Researcher: A loop methionine stands out at this site, with side chains of the starting nanobody gathered around it. The target is a glyoxalase/fosfomycin resistance/dioxygenase domain-containing protein from Echinicola.

The target sequence is: MIKINPYLSFDGNCKEAMTYYQHCLGGKLSFMTMADGPMAEETPHEQLTQIMHAELRNGELVLMATDMQGPDGHRPGNDMGIQLIFDDEAEIHQCFDRLAEGGEIFEPVRKQFWGDIFGVLRDKFGKKWQVLLPSNQK

The starting nanobody is: QVQLVESGGGLVQAGGSLRLSCVVSGSTPHVLLEGWYRQAPGKQRELVAAIDFLGNTRYVDSVKGRFTISKDNAKKTVYLQMNSLKPEDTADYFCNLFLAERGYKNVWGQGTQVTVSS

This is the structural model for those sequences.
Amino acid sequence: MIKINPYLSFDGNCKEAMTYYQHCLGGKLSFMTMADGPMAEETPHEQLTQIMHAELRNGELVLMATDMQGPDGHRPGNDMGIQLIFDDEAEIHQCFDRLAEGGEIFEPVRKQFWGDIFGVLRDKFGKKWQVLLPSNQK
Amino acid sequence: QVQLVESGGGLVQAGGSLRLSCVVSGSTPHVLLEGWYRQAPGKQRELVAAIDFLGNTRYVDSVKGRFTISKDNAKKTVYLQMNSLKPEDTADYFCNLFLAERGYKNVWGQGTQVTVSS
Repeated sequence: MIKINPYLSFDGNCKEAMTYYQHCLGGKLSFMTMADGPMAEETPHEQLTQIMHAELRNGELVLMATDMQGPDGHRPGNDMGIQLIFDDEAEIHQCFDRLAEGGEIFEPVRKQFWGDIFGVLRDKFGKKWQVLLPSNQK
Repeated sequence: QVQLVESGGGLVQAGGSLRLSCVVSGSTPHVLLEGWYRQAPGKQRELVAAIDFLGNTRYVDSVKGRFTISKDNAKKTVYLQMNSLKPEDTADYFCNLFLAERGYKNVWGQGTQVTVSS
């Protein structure tokens, strides 16, 4: 069985961002810093606090992230987004509001003419999110 | 289970070259780092080279410019190209994976001996 998990890149603020996502999404958060990992002795001192790998897990929700950068460095884009699918109306509104704090709302979360509740935002860390509560009438 | 099988070691004259291979089998859900370590008799195991999941490579100073780590994801194989070999490179060489799987763990191969004669 093939599964997909979002894997987010940050430019030194992975711990702050993932802690915030735990606040927004709930779940259990874990971090592995460069200092905690197998390459600590080979890591420049100023990089030891960078997050090598982070995971936020809440049931089927799995979100992963890193401060590590590839050869091209950190290059934020605008052509990707993460869709969160809800089964509870209060939860979709509460989660959207938390994610949108300090960010930019592109589509306010609301019931659409086809029945779904839907919203679109970019959070304060530059990540794009969509929230969806599917209509049962379809 | 993950298993690592090294090959390519042997006896070589100083100045020569060897290419070590590490074939990875089994499920590897989140490989964060792949590496080669070595251990000479009576000494602690030391890092030789590593490559992370983003493609960054790191080398111990004594091998920089002489050794190259690489990988072929299609063949599930990690390589160590060893050029300009010196007698002090003589050691058992071990492949390593660092995984995020229900916590964090290291997986090791059985090793392959490299002997560099003067």

Numbering runs sequentially along each chain, without an antibody scheme. How do the two meet?

Modeller: Every structure and binding outcome here is a computed prediction, not a measurement. That methionine is target M39, touched by binder L33, L47, A50 and R58. The binder's CDR2 loop also meets target Y7, T66, M68 and Q69, while CDR3 covers target M32, P38, M52 and H53. Each candidate is compared with the reference, the best design so far.

Researcher: What does L to K at position 32 of the binder do?

Modeller: This candidate is predicted to bind much more weakly. Binder L32, in CDR1, rests against target H53, whereas the lysine version has no reliable placement. A charged tip is probably costly to bury where leucine fits.

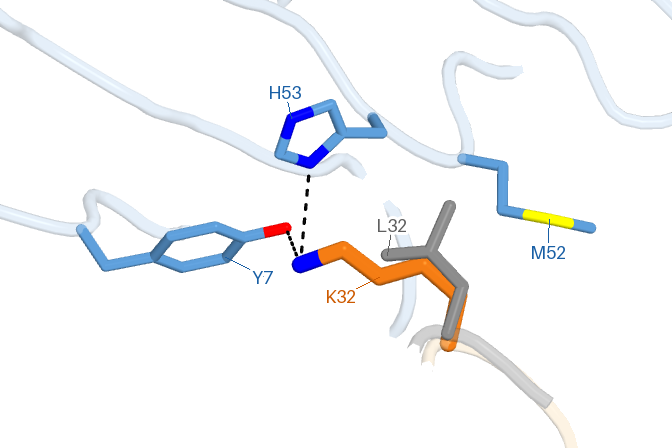
L to K at position 32, with the old side chain gray, the new one orange, and target Y7, M52 and H53 blue. The close-ups each come from a single predicted structure, whose polar contacts are dashed; the discussion ignores those that don't recur across predictions.

Researcher: And next door, L to V at position 33?

Modeller: Predicted binding is about the same, so the reference stays. The smaller valine touches target P38 and M39 just as leucine does, which may explain the tolerance. Elsewhere, gains such as binder L32 meeting target M52 come with losses such as binder L47 leaving target M39.

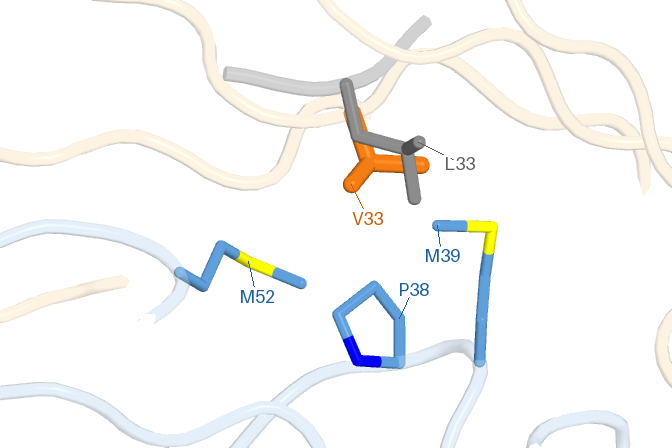
L to V at position 33, beside target P38, M39 and M52.

Researcher: In CDR2, what about F to G at position 53 with L to F at position 54?

Modeller: The pair is predicted to bind more weakly. In the reference, binder F53 lies against target Y7 and T66, and binder L54 against target M68 and Q69. The candidate's position is uncertain. Glycine removes a ring and loosens the backbone, and a new ring one place along apparently does not compensate.

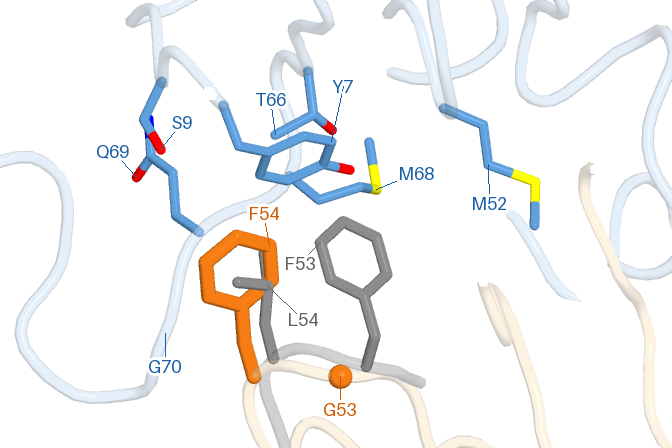
F to G at position 53 and L to F at position 54, near target Y7, T66, M68 and Q69.

Researcher: Take F to L at position 53, R to M at position 58 and F to W at position 98.

Modeller: Together they give a nanobody predicted to bind more weakly, with no dependable pose. Methionine cannot reproduce the hydrogen bonds from binder R58 to target T43 and the E42 backbone. Leucine offers target Y7 less surface, and tryptophan may crowd the spot where binder F98, in CDR3, meets target M32, P38 and M52. Any of these could be responsible.

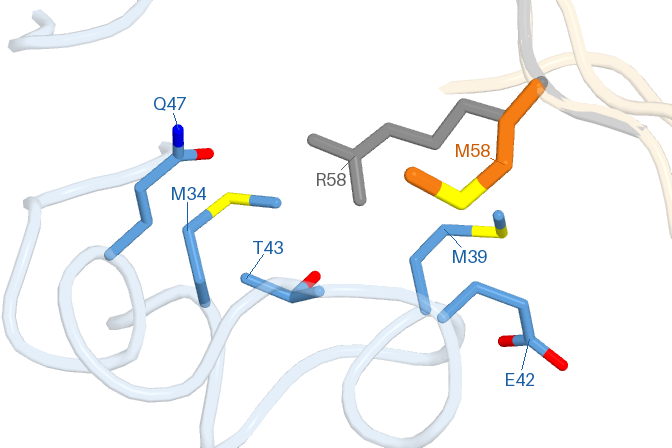
R to M at position 58, laid onto the reference pose near target M39, E42 and T43.

Researcher: How about R to F at position 58 with F to L at position 98?

Modeller: That combination is predicted to bind much more weakly. It gives up both the hydrogen-bonding group of binder R58 and the ring that covers target M32, P38 and M52. No trustworthy arrangement emerges to show which loss matters more.

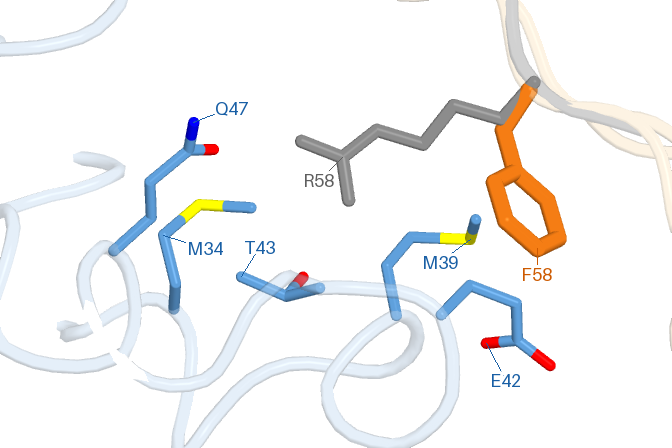
R to F at position 58, overlaid on the reference pose beside target M39, E42 and T43.

Researcher: What comes of L to Y at position 33 with R to H at position 58?

Modeller: This one is predicted to bind more tightly and becomes the reference. Binder Y33 keeps target P38 and M39 and also reaches M52 and M68. Aromatic rings pair well with methionine's polarizable sulfur, a plausible source of the gain, though the replacements arrive together. Binder H58 still touches target M39 but lacks the arginine's hydrogen bonds. Nearby, binder L32 gains target M52, while binder A50 loses target M39.

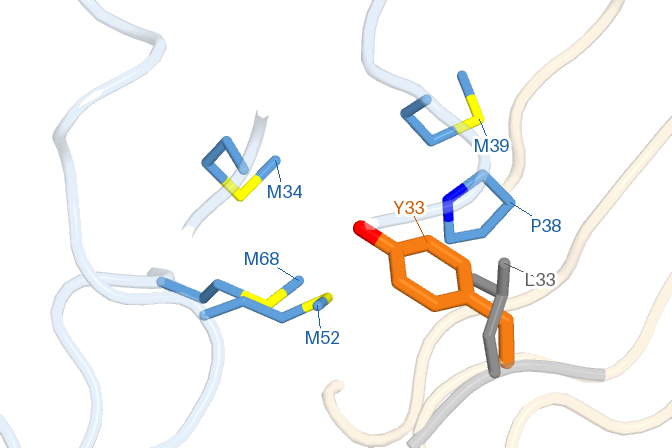
L to Y at position 33, among target P38, M39, M52 and M68.

Researcher: From there, what about H to R at position 58 and F to L at position 98?

Modeller: The candidate is predicted to bind more weakly. The restored arginine touches target M39, like histidine, without recovering its hydrogen bonds. Binder F98 spans target M32, G37, P38 and M52, but leucine reaches only M32. That shrunken coverage is the likelier cause.

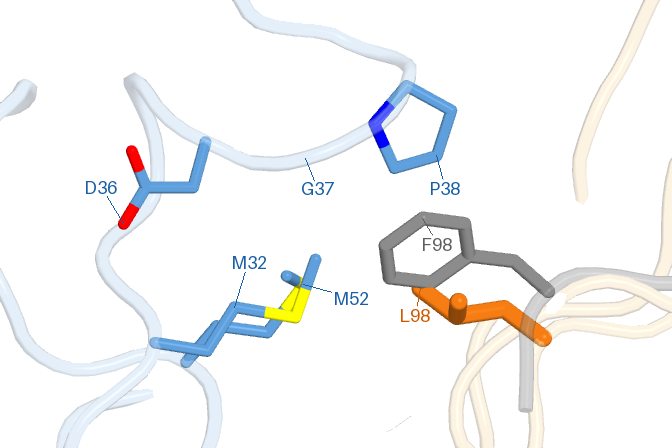
F to L at position 98, facing target M32, G37, P38 and M52.

Researcher: And L to I at position 54 with F to S at position 98?

Modeller: With these, the nanobody is predicted to bind much more weakly, and its placement is unresolved. Small, polar serine seems a poor substitute for a ring on the target's methionine and proline surface. Isoleucine could also alter the fit that binder L54 has with target M68, Q69 and G70.

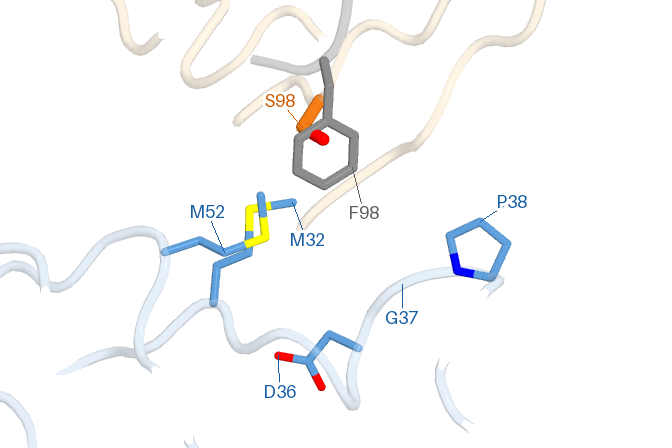
F to S at position 98, with target M32, G37, P38 and M52.

Researcher: Consider D to L at position 52, F to Y at position 53 and G to L at position 103.

Modeller: That set is predicted to bind much more weakly. In the reference, binder D52 touches target M68, binder F53 meets target Y7, T66 and M68, and binder G103 grazes target M32. Each replacement adds bulk, so crowding is possible, but there is no credible pose to confirm it.

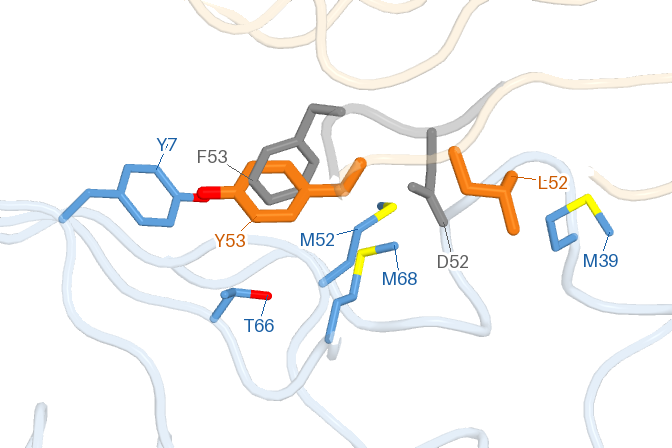
D to L at position 52 and F to Y at position 53, laid onto the reference pose near target Y7, T66 and M68.

Researcher: What about F to L at position 98 with R to D at position 102?

Modeller: It is predicted to bind more weakly. Binder position 102 has no lasting target contact with either residue, while L98 keeps only target M52 from the phenylalanine's patch. This again points toward the lost ring, although the charge reversal could contribute.

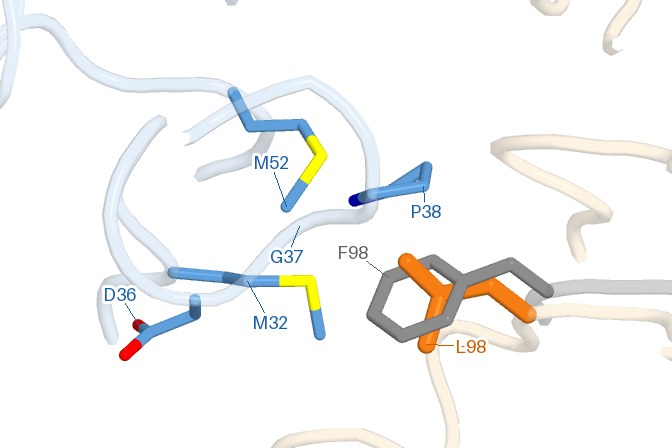
F to L at position 98, shown against target M32, G37, P38 and M52.

Researcher: Suppose we combine L to G at position 32, Y to F at position 33 and Y to K at position 104.

Modeller: The result is predicted to bind much more weakly and cannot be placed with confidence. Glycine removes the side chain resting on target M52 and H53, phenylalanine drops the hydroxyl of binder Y33, and lysine puts a charge where binder Y104 meets target M32. Their effects cannot be separated.

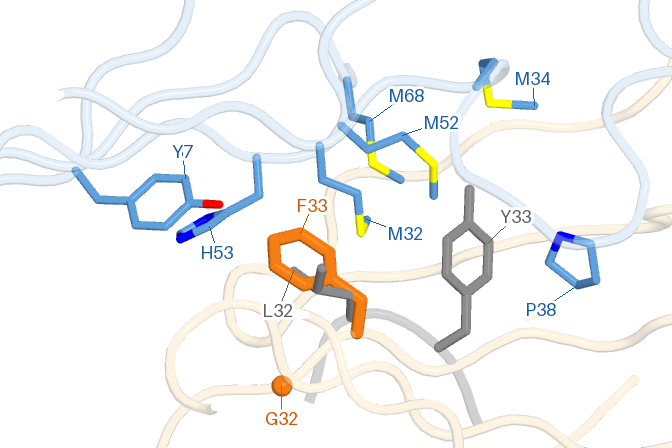
L to G at position 32 and Y to F at position 33, near target P38, M52, H53 and M68.

Researcher: How does L to N at position 32 fare with R to W at position 102?

Modeller: This pairing is predicted to bind more weakly. Where leucine sits against target M52 and H53, asparagine only brushes them and M68, and the tryptophan merely skims target E55. A salt bridge appears between binder E101 and target R57, but it seemingly cannot offset the lost nonpolar packing.

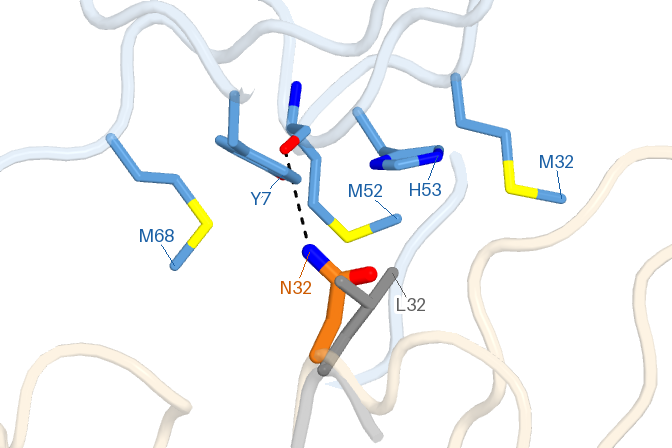
L to N at position 32, beside target M52, H53 and M68.

Researcher: And H to M at position 30 with A to Q at position 100?

Modeller: The nanobody is then predicted to bind much more weakly. In the reference, binder H30 touches target Y7 and binder A100 touches target H53. Glutamine may be too long for the alanine's space, or the histidine ring may be missed. Without a settled pose, both remain guesses.

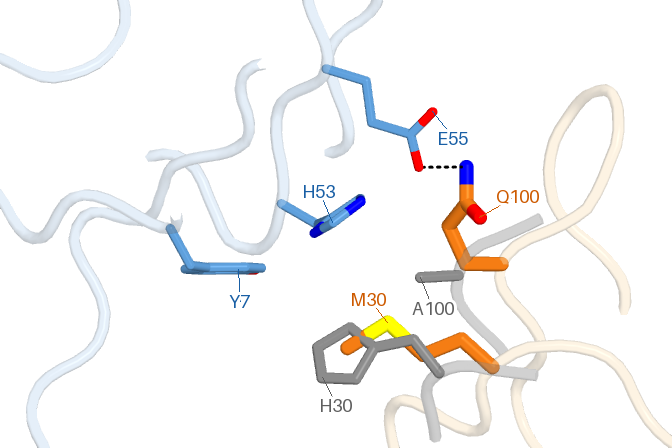
H to M at position 30 and A to Q at position 100, with target Y7, H53 and E55.

Researcher: What happens with Y to L at position 33 and A to G at position 100?

Modeller: This candidate is predicted to bind much more weakly, and its contacts are uncertain. Leucine in the starting design falls short of target M52 and M68, so that reach is probably lost again. Glycine also removes the methyl group against target H53 and may make CDR3 floppier.

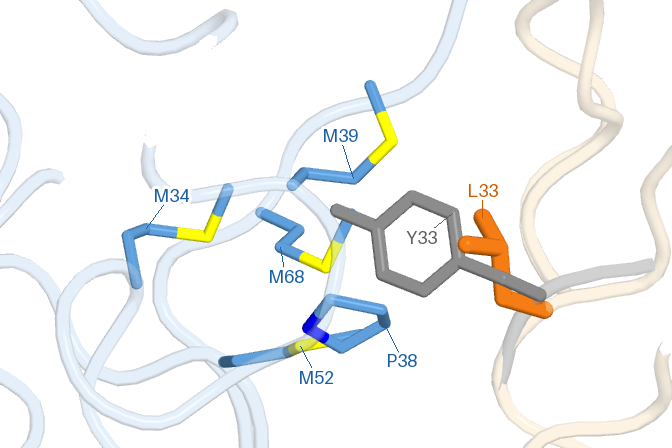
Y to L at position 33, near target P38, M39, M52 and M68.

Researcher: What about Y to P at position 104 alone?

Modeller: The proline version is predicted to bind more tightly and is the new reference. Binder P104 touches target M32 as tyrosine does, and binder A100 now meets that methionine too. Proline restricts the backbone, so it may hold CDR3 in a shape that suits this surface.

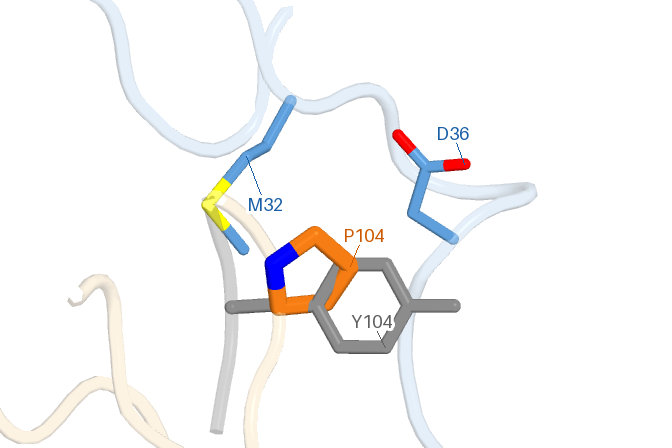
Y to P at position 104, next to target M32 and D36.

Researcher: Take E to D at position 34, L to V at position 54 and R to G at position 102.

Modeller: This trio is predicted to bind more tightly, and all of it carries into the reference. Binder V54 keeps the leucine's contacts with target M68, Q69 and G70. Binder positions 34 and 102 make no persistent target contact before or after. The contacts do not explain the gain.

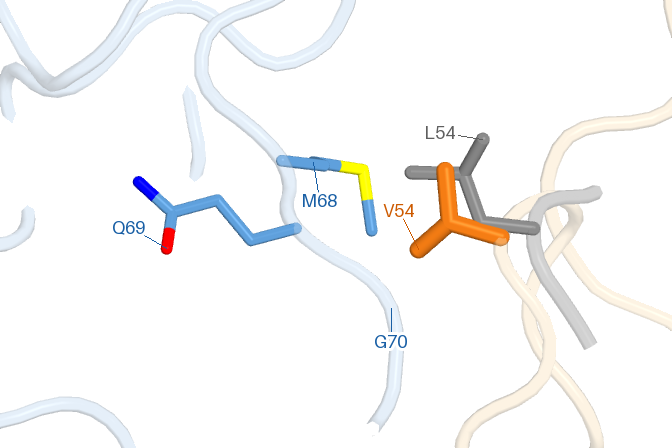
L to V at position 54, alongside target M68, Q69 and G70.

Researcher: And Y to V at position 33?

Modeller: With valine, the nanobody is predicted to bind more weakly. It retains target P38 and M39 but loses M52 and M68, and binder L47 slips off target M39. This lone replacement isolates the value of tyrosine. Valine probably matches leucine in the starting design because neither reaches those farther methionines.

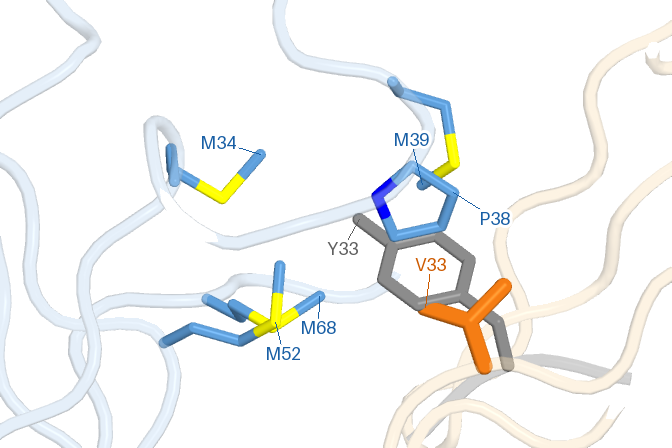
Y to V at position 33, amid target P38, M39, M52 and M68.

Researcher: Which design comes out best overall?

Modeller: The reference carrying L to Y at position 33, E to D at position 34, L to V at position 54, R to H at position 58, R to G at position 102 and Y to P at position 104. It is predicted to bind much more tightly than the start, with a confidently modelled interface.

Its sequence is: QVQLVESGGGLVQAGGSLRLSCVVSGSTPHVLYDGWYRQAPGKQRELVAAIDFVGNTHYVDSVKGRFTISKDNAKKTVYLQMNSLKPEDTADYFCNLFLAEGGPKNVWGQGTQVTVSS

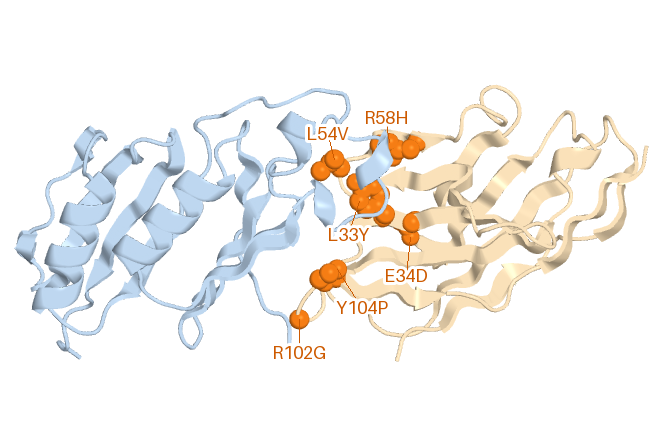
The whole final complex, with the target pale blue, the binder pale orange and side chains that differ from the start as orange spheres.

Researcher: So what does this target want from a binder?

Modeller: The predictions favor rings and nonpolar side chains spread over its methionines. Binder Y33 bridges target P38, M39, M52 and M68, and binder F98 covers target M32, G37, P38 and M52. Binder L32 and the small A100 fit by target M32 and H53, with proline preferred to tyrosine at binder position 104. In CDR2, F53 lies on target Y7, T66 and M68, V54 follows the adjoining target loop, and N56 hydrogen-bonds to the target Q69 backbone. The hydrogen bonds of binder R58 appear dispensable.

The predictions disfavor a charged or polar residue at binder position 32 and a short aliphatic one in place of Y33. Every candidate replacing binder F53, F98 or A100 is also predicted to bind more weakly, though always with other replacements present, so the case for keeping those is less direct.